# Sequence changes in a minibinder against NADPH-dependent FMN reductase

The target was a bacterial NADPH-dependent FMN reductase.

Target sequence: METKINIVALSGSSRKKSSTQKALNSLKKFMPNGVEYEIYNGIEKLPHFNRDLDSDKPPVEVQVYRESLSRADGVIICTPEYIKGVPGVLKNALEWLVSSAELYSKPVAVITASCDGKNAHQALQLNLSMLNANVFDGGVINFRSKQ

Starting binder sequence: MSKAEEIKKKVKELYKELKEFLEEQFKKVEEEIKKNPGDAKAKSFERYLDIVIKEFYKFLERLVRLLVEYIEEKKQ

Here is the predicted structure of the unmutated complex.
Amino acid sequence: METKINIVALSGSSRKKSSTQKALNSLKKFMPNGVEYEIYNGIEKLPHFNRDLDSDKPPVEVQVYRESLSRADGVIICTPEYIKGVPGVLKNALEWLVSSAELYSKPVAVITASCDGKNAHQALQLNLSMLNANVFDGGVINFRSKQ
Amino acid sequence: MSKAEEIKKKVKELYKELKEFLEEQFKKVEEEIKKNPGDAKAKSFERYLDIVIKEFYKFLERLVRLLVEYIEEKKQ
Repeated sequence: METKINIVALSGSSRKKSSTQKALNSLKKFMPNGVEYEIYNGIEKLPHFNRDLDSDKPPVEVQVYRESLSRADGVIICTPEYIKGVPGVLKNALEWLVSSAELYSKPVAVITASCDGKNAHQALQLNLSMLNANVFDGGVINFRSKQ
Repeated sequence: MSKAEEIKKKVKELYKELKEFLEEQFKKVEEEIKKNPGDAKAKSFERYLDIVIKEFYKFLERLVRLLVEYIEEKKQ
């Protein structure tokens, strides 16, 4: 009997043709047997985090999102840097995890893919540390442009 | 060192190798532009970008394999 491994990926960019989305799509070809791989495409649909809404019955979008992460054995986050920080949609998605702890002790690989992503990468690692994730530092992949 | 710590160390080494390689490739682009600034600039950046994308995908594949290895070890 073979144990299945569930991996969920989050892109910090909602654009279909973004570098981060393309990179996460490329991984579909390389998953070993026994690994279920899901790219979660709904973070842009999450309501803005609001403690008043964070009850026993939070918004449906939050429930679905949390359930997807709860089932994951590992998470991959690939994000650009927006305005020297973590993209707003990704930061919001992480804020919804503060009370429910879906990432507690969970392996999370973090890659920042940007022309200069140092600030976003540092902030993201701090955010994930506050969520008690087991962070695997995948580094900053710098796409240098013509200057 | 535990198996988990070994895998995290391998992830750091994997990233360091990629970073150093890409930095070397970019230095080559800078040298090419200095020698032939006009027409070579766009071609040099295109070649560099192709290398970055290819190496990034290889890096992601290897990173995923290490992540899976860690998860399998933890499930034992």

All structures and binding outcomes described here were computed, not measured.

## Round 1: E23Y

E23Y, in binder helix 1, decreased predicted affinity. The glutamate had grazed target R144, whereas tyrosine found no stable partner, and binder F26 also lost its packing against R144. An acidic side chain may have suited the neighborhood of this arginine. The starting design remained the template.

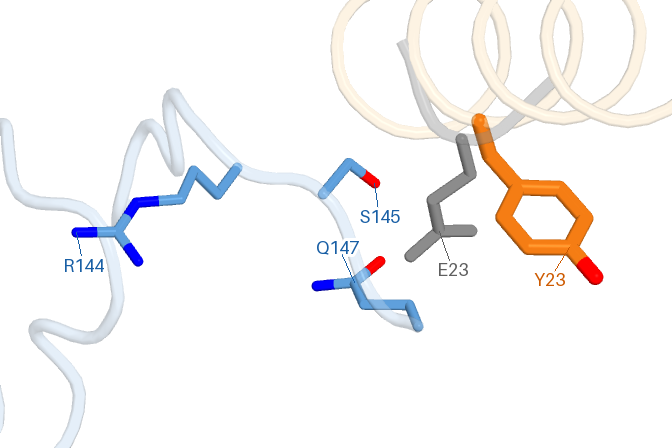
E23Y near target R144, S145 and Q147, with the old side chain in gray, the new one in orange and target residues in blue. Here and below, any dashes link polar atoms that lie close in one sampled model; the text follows the consensus of the predictions, so the two can differ.

## Round 2: L18N/F56Y

L18N/F56Y was predicted to be damaging and was discarded. In helix 2, F56 had packed against target A23, I111, A113, I141 and F143; tyrosine retained only I141. In helix 1, N18 lost leucine's marginal contact with target I141. Added polarity probably suited this hydrophobic surface poorly, although the two changes were not separated.

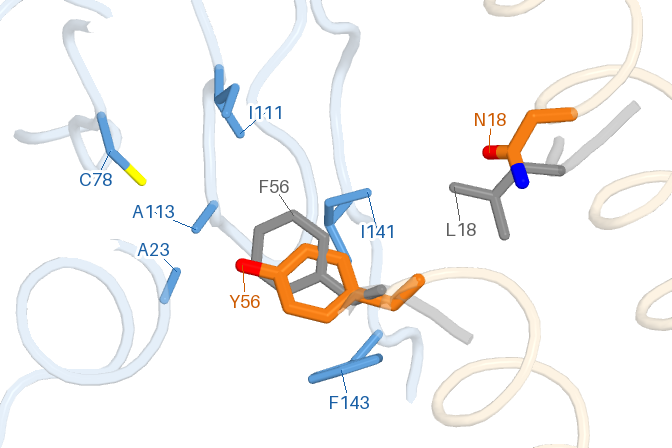
L18N/F56Y with target A23, I111, A113, I141 and F143.

## Round 3: V64I/L67A

Predicted affinity fell sharply with V64I/L67A, so the template stood. These helix 2 residues had rested on hydrophobic target side chains, V64 on L27 and M31, and L67 on I76. The variant could not be placed reliably on the target. Crowding at position 64, a cavity at 67, or both may have been responsible.

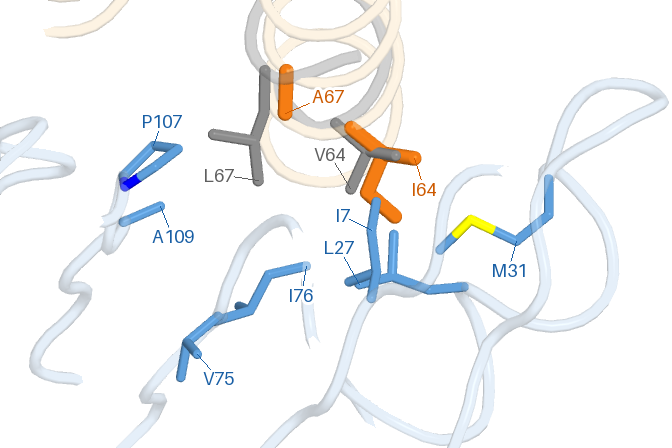
V64I/L67A superimposed on the template pose, beside target L27, M31 and I76.

## Round 4: Y57A

Y57A, in helix 2, was predicted to be tolerated but was not retained. Tyrosine had lain against target A23 and S26, while alanine only brushed S26 and L27. The ring appeared dispensable, perhaps because contacts formed elsewhere, including a hydrogen bond from binder Y48 to the target N142 backbone.

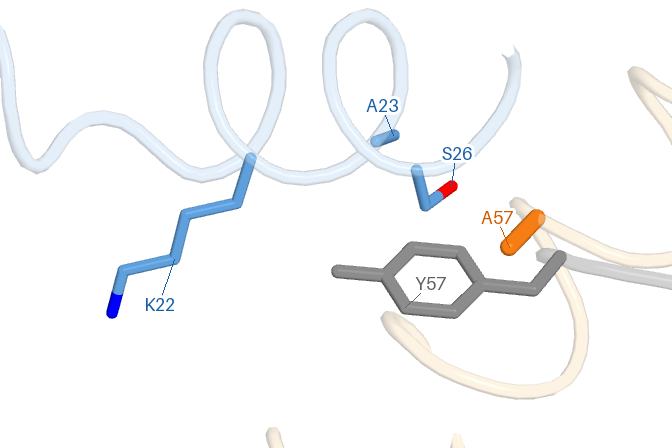
Y57A beside target K22, A23 and S26.

## Round 5: F56T

F56T left predicted affinity essentially unchanged and was not adopted. The smaller threonine kept target I141 and F143 but no longer reached A23, I111 or A113. Binder Y57 and L60 gained packing, which may have offset the missing ring.

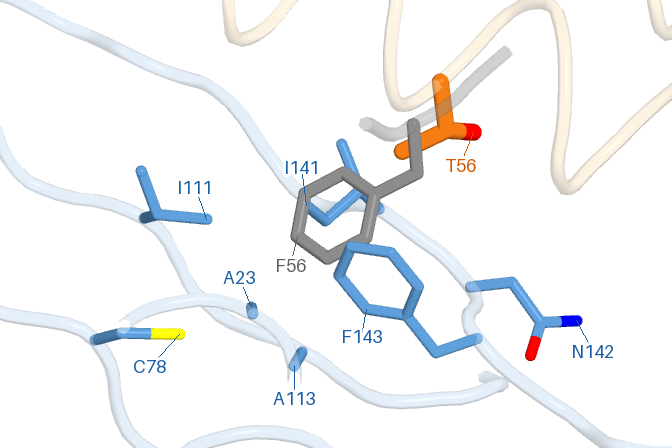
F56T among target A23, I111, A113, I141 and F143.

## Round 6: Y15R/F59Y

The pair Y15R/F59Y was predicted to be neutral, and the template was kept. In helix 1, Y15 had covered target G138 through I141 and hydrogen-bonded to the V140 backbone. Arginine retained the glycines and bonded to the target D137 backbone instead. In helix 2, Y59 preserved phenylalanine's packing on target G138 and I141 and added a hydrogen bond to the G138 backbone. This stretch of main chain seemed to accept alternative polar partners.

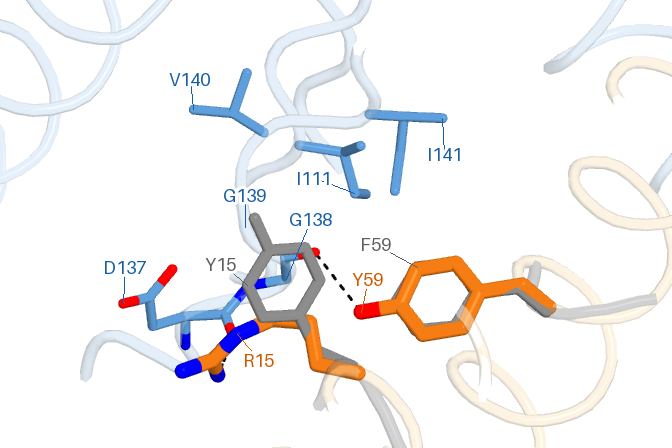
Y15R/F59Y along target residues D137 to I141.

## Round 7: E23A/F45V

E23A/F45V caused a large decrease in predicted affinity and was dropped. Binder E23 and F45, the latter in helix 2, had made only glancing contacts with target R144 and Q147, respectively. Neither replacement engaged the target consistently. Such small losses did not explain the size of the effect.

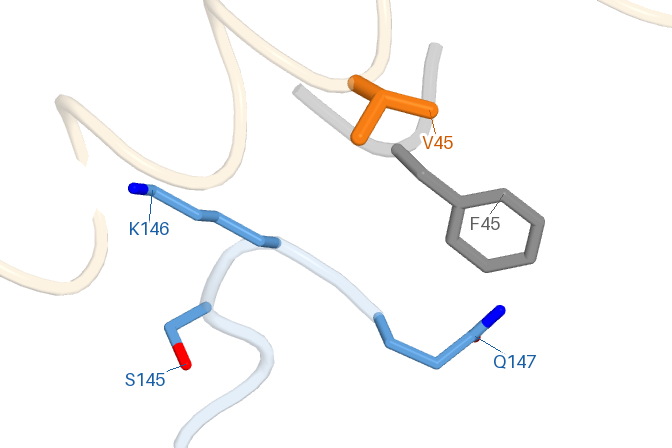
F45V near target S145, K146 and Q147.

## Round 8: V68I

V68I, in helix 2, increased predicted affinity, and the variant became the template. Valine had contacted target V35, whereas isoleucine also reached I7 and P32. The extra carbon probably filled this nonpolar patch more completely. Elsewhere, binder F45 gained packing against target R144, as did binder L67 against target P107.

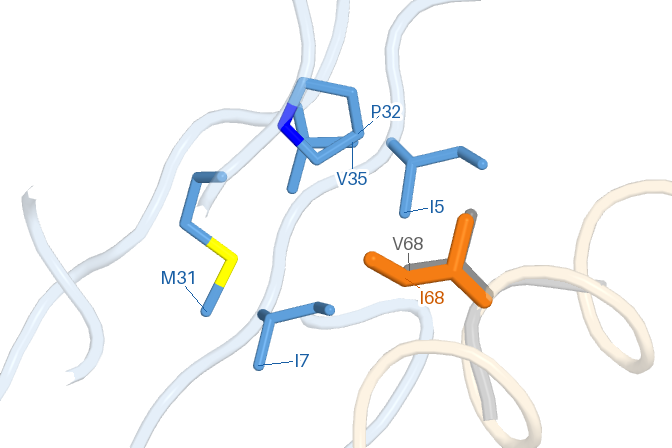
V68I with target I7, P32 and V35.

## Round 9: I71Y

I71Y was predicted to be severely damaging and was rejected. Near the end of helix 2, isoleucine had sat against target I5 and D73; with tyrosine, no reliable binding arrangement emerged. The site may have lacked room for a long, rigid aromatic side chain.

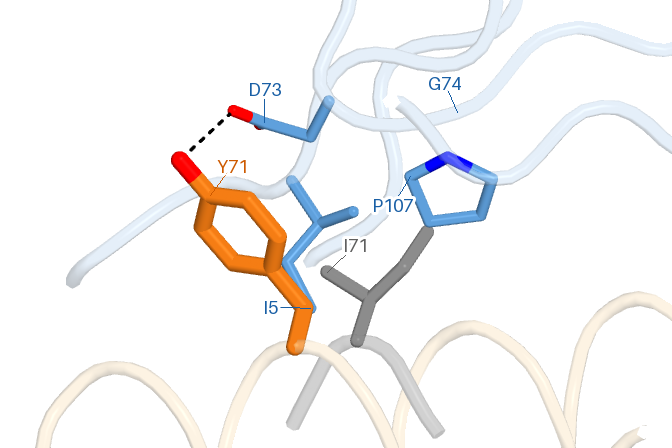
I71Y beside target I5, D73, G74 and P107.

## Round 10: L49W

With L49W, in helix 2, predicted affinity held steady, and the change was set aside. Leucine had packed against target F143, whereas tryptophan met S145, and binder F45 lost its contact with target R144. The larger ring apparently redistributed contacts along this loop without net benefit.

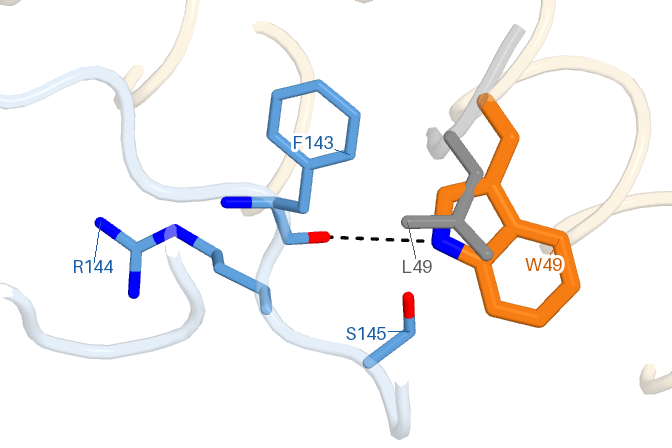
L49W alongside target F143, R144 and S145.

## Round 11: L49Y/E72D

L49Y/E72D was predicted to be tolerated, leaving the template as it was. Tyrosine maintained leucine's contact with target F143. Toward the end of helix 2, the shorter aspartate scarcely reached target I5, against which glutamate had packed, suggesting that this peripheral contact contributed little.

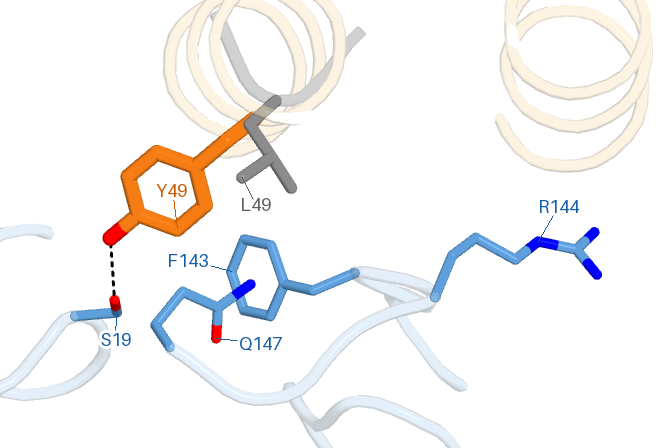
L49Y near target S19, F143, R144 and Q147.

## Round 12: V11I/V64A

V11I/V64A was predicted to be advantageous, and both changes joined V68I in the template. In helix 1, V11 had only skimmed target F136 and D137, whereas isoleucine packed against the F136 ring. Alanine at binder position 64 kept target L27 but gave up M31 and I76. Binder L60 and L67 gained target L24 and F136, respectively, while binder I68 lost target I7. Better coverage of F136, closer seating of helix 2, or both could have explained the gain; neither change was tested alone.

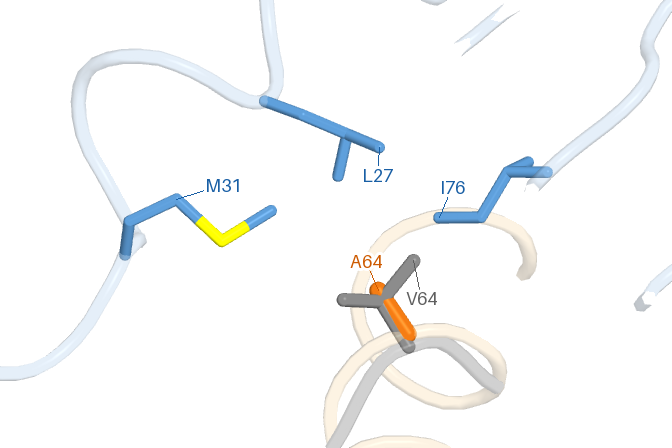
V64A with target L27, M31 and I76.

## Round 13: F56N/L60I

Predicted affinity was about the same after F56N/L60I, which was not carried forward. Asparagine kept target I141 and traded phenylalanine's packing on A23, C78 and A113 for a hydrogen bond to the N142 backbone. At binder position 60, isoleucine retained target A23, L27 and I111, lost L24 and C78, and gained F143. The new interactions may have balanced the lost hydrophobic packing.

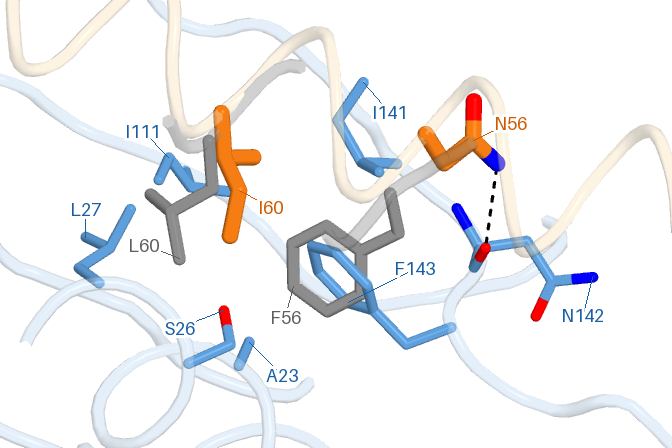
F56N/L60I among target A23, L27, I111, I141, N142 and F143.

## Round 14: L49W

L49W, repeated on the template that now carried V11I/V64A, decreased predicted affinity and was discarded. Tryptophan contacted target F143, as leucine had. Farther away, binder I7 lost target F136, binder K8 lost its hydrogen bond to the target V135 backbone, and binder Y15 changed partners. Because the same change had been neutral earlier, its cost probably depended on how the whole binder was seated.

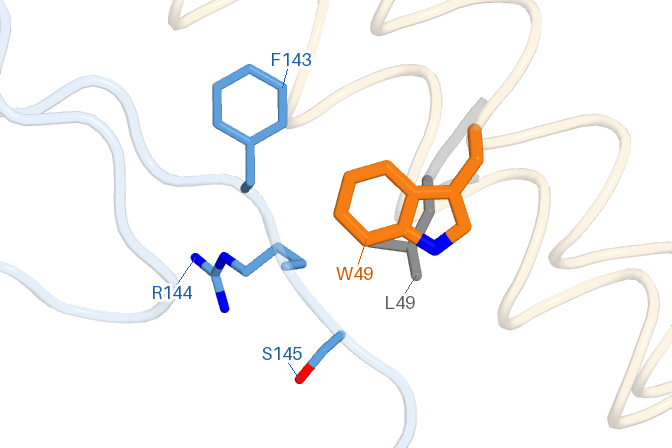
L49W beside target F143, R144 and S145.

## Round 15: A4K/E46D

A4K/E46D made no appreciable difference to predicted affinity and was not kept. Early in helix 1, lysine packed against target N134, which alanine had hardly reached. In helix 2, D46 formed a salt bridge with target K146, where glutamate had lacked a stable partner. Losses elsewhere may have cancelled these gains: binder K8 no longer bonded to target N134, and binder L60 and L63 lost target I111.

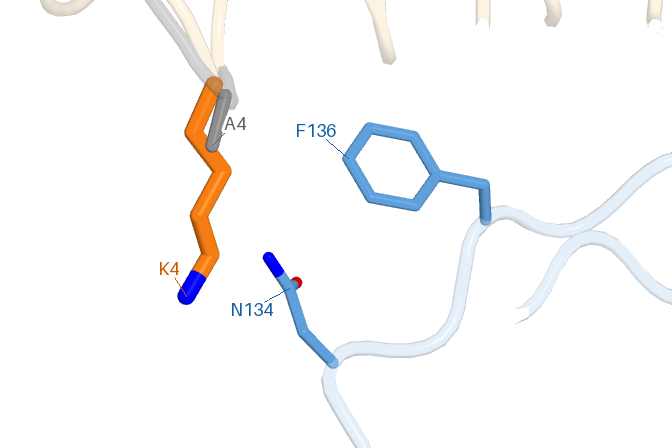
A4K near target N134 and F136.

## Round 16: I53Y/F59Y

I53Y/F59Y, both in helix 2, was predicted to be tolerated and did not replace the template. Y53 packed against target S19 and F143, whereas isoleucine had only grazed F143. Y59 kept phenylalanine's contact with target G138, bonded to its backbone and also reached I141. In a possible trade-off, binder Y48 lost its hydrogen bond to the target N142 backbone, and binder L63 and L67 lost some packing.

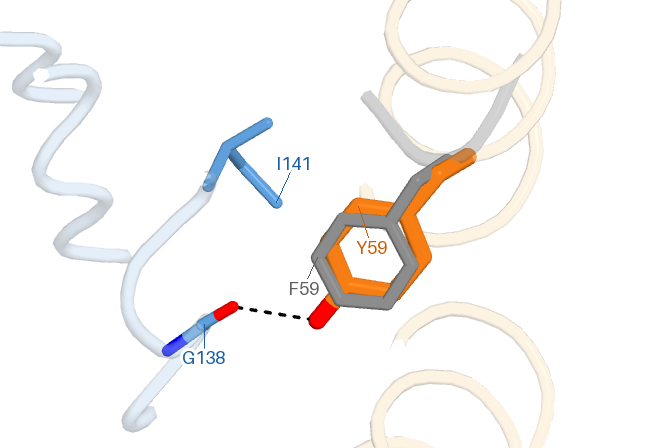
F59Y with target G138 and I141.

## Final design: V11I/V64A/V68I

The best design was the template established in round 12, whose predicted affinity was far higher than that of the starting binder. Its interface was modelled with confidence.

Final binder sequence: MSKAEEIKKKIKELYKELKEFLEEQFKKVEEEIKKNPGDAKAKSFERYLDIVIKEFYKFLERLARLLIEYIEEKKQ

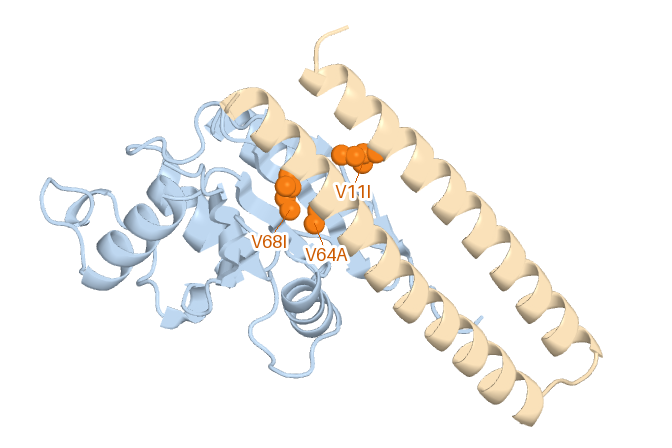
The final complex, with the target in pale blue, the binder in pale orange and the V11I/V64A/V68I side chains as orange spheres.

## What the predictions favored

The predictions favored a closely fitted hydrophobic face on binder helix 2. L60, L63 and L67 covered target residues including L27, I111, A109 and I76. Isoleucine suited binder position 68, against target P32 and V35, and position 71, against target I5. A small alanine at 64 was favored in combination with isoleucine at 11, which joined binder I7, K8, L67 and Y70 around target F136.

Side chains capable of polar bonds bordered this core. Binder K8 and Y70 bonded to target N134, binder Y15 and Y48 bonded to the target backbone at V140 and N142, and binder K75 paired with target D73. Other binder positions were more permissive: 57 accepted alanine, and 56 accepted threonine or, alongside L60I, asparagine. Variants that added hydrogen bonds or a salt bridge did not necessarily gain predicted affinity.

The predictions argued against tyrosine at binder positions 23 and 71, tryptophan at 49 in the final background, and the combinations L18N/F56Y, V64I/L67A and E23A/F45V. Overall, they favored modest, site-specific adjustments in aliphatic size over added aromatic bulk.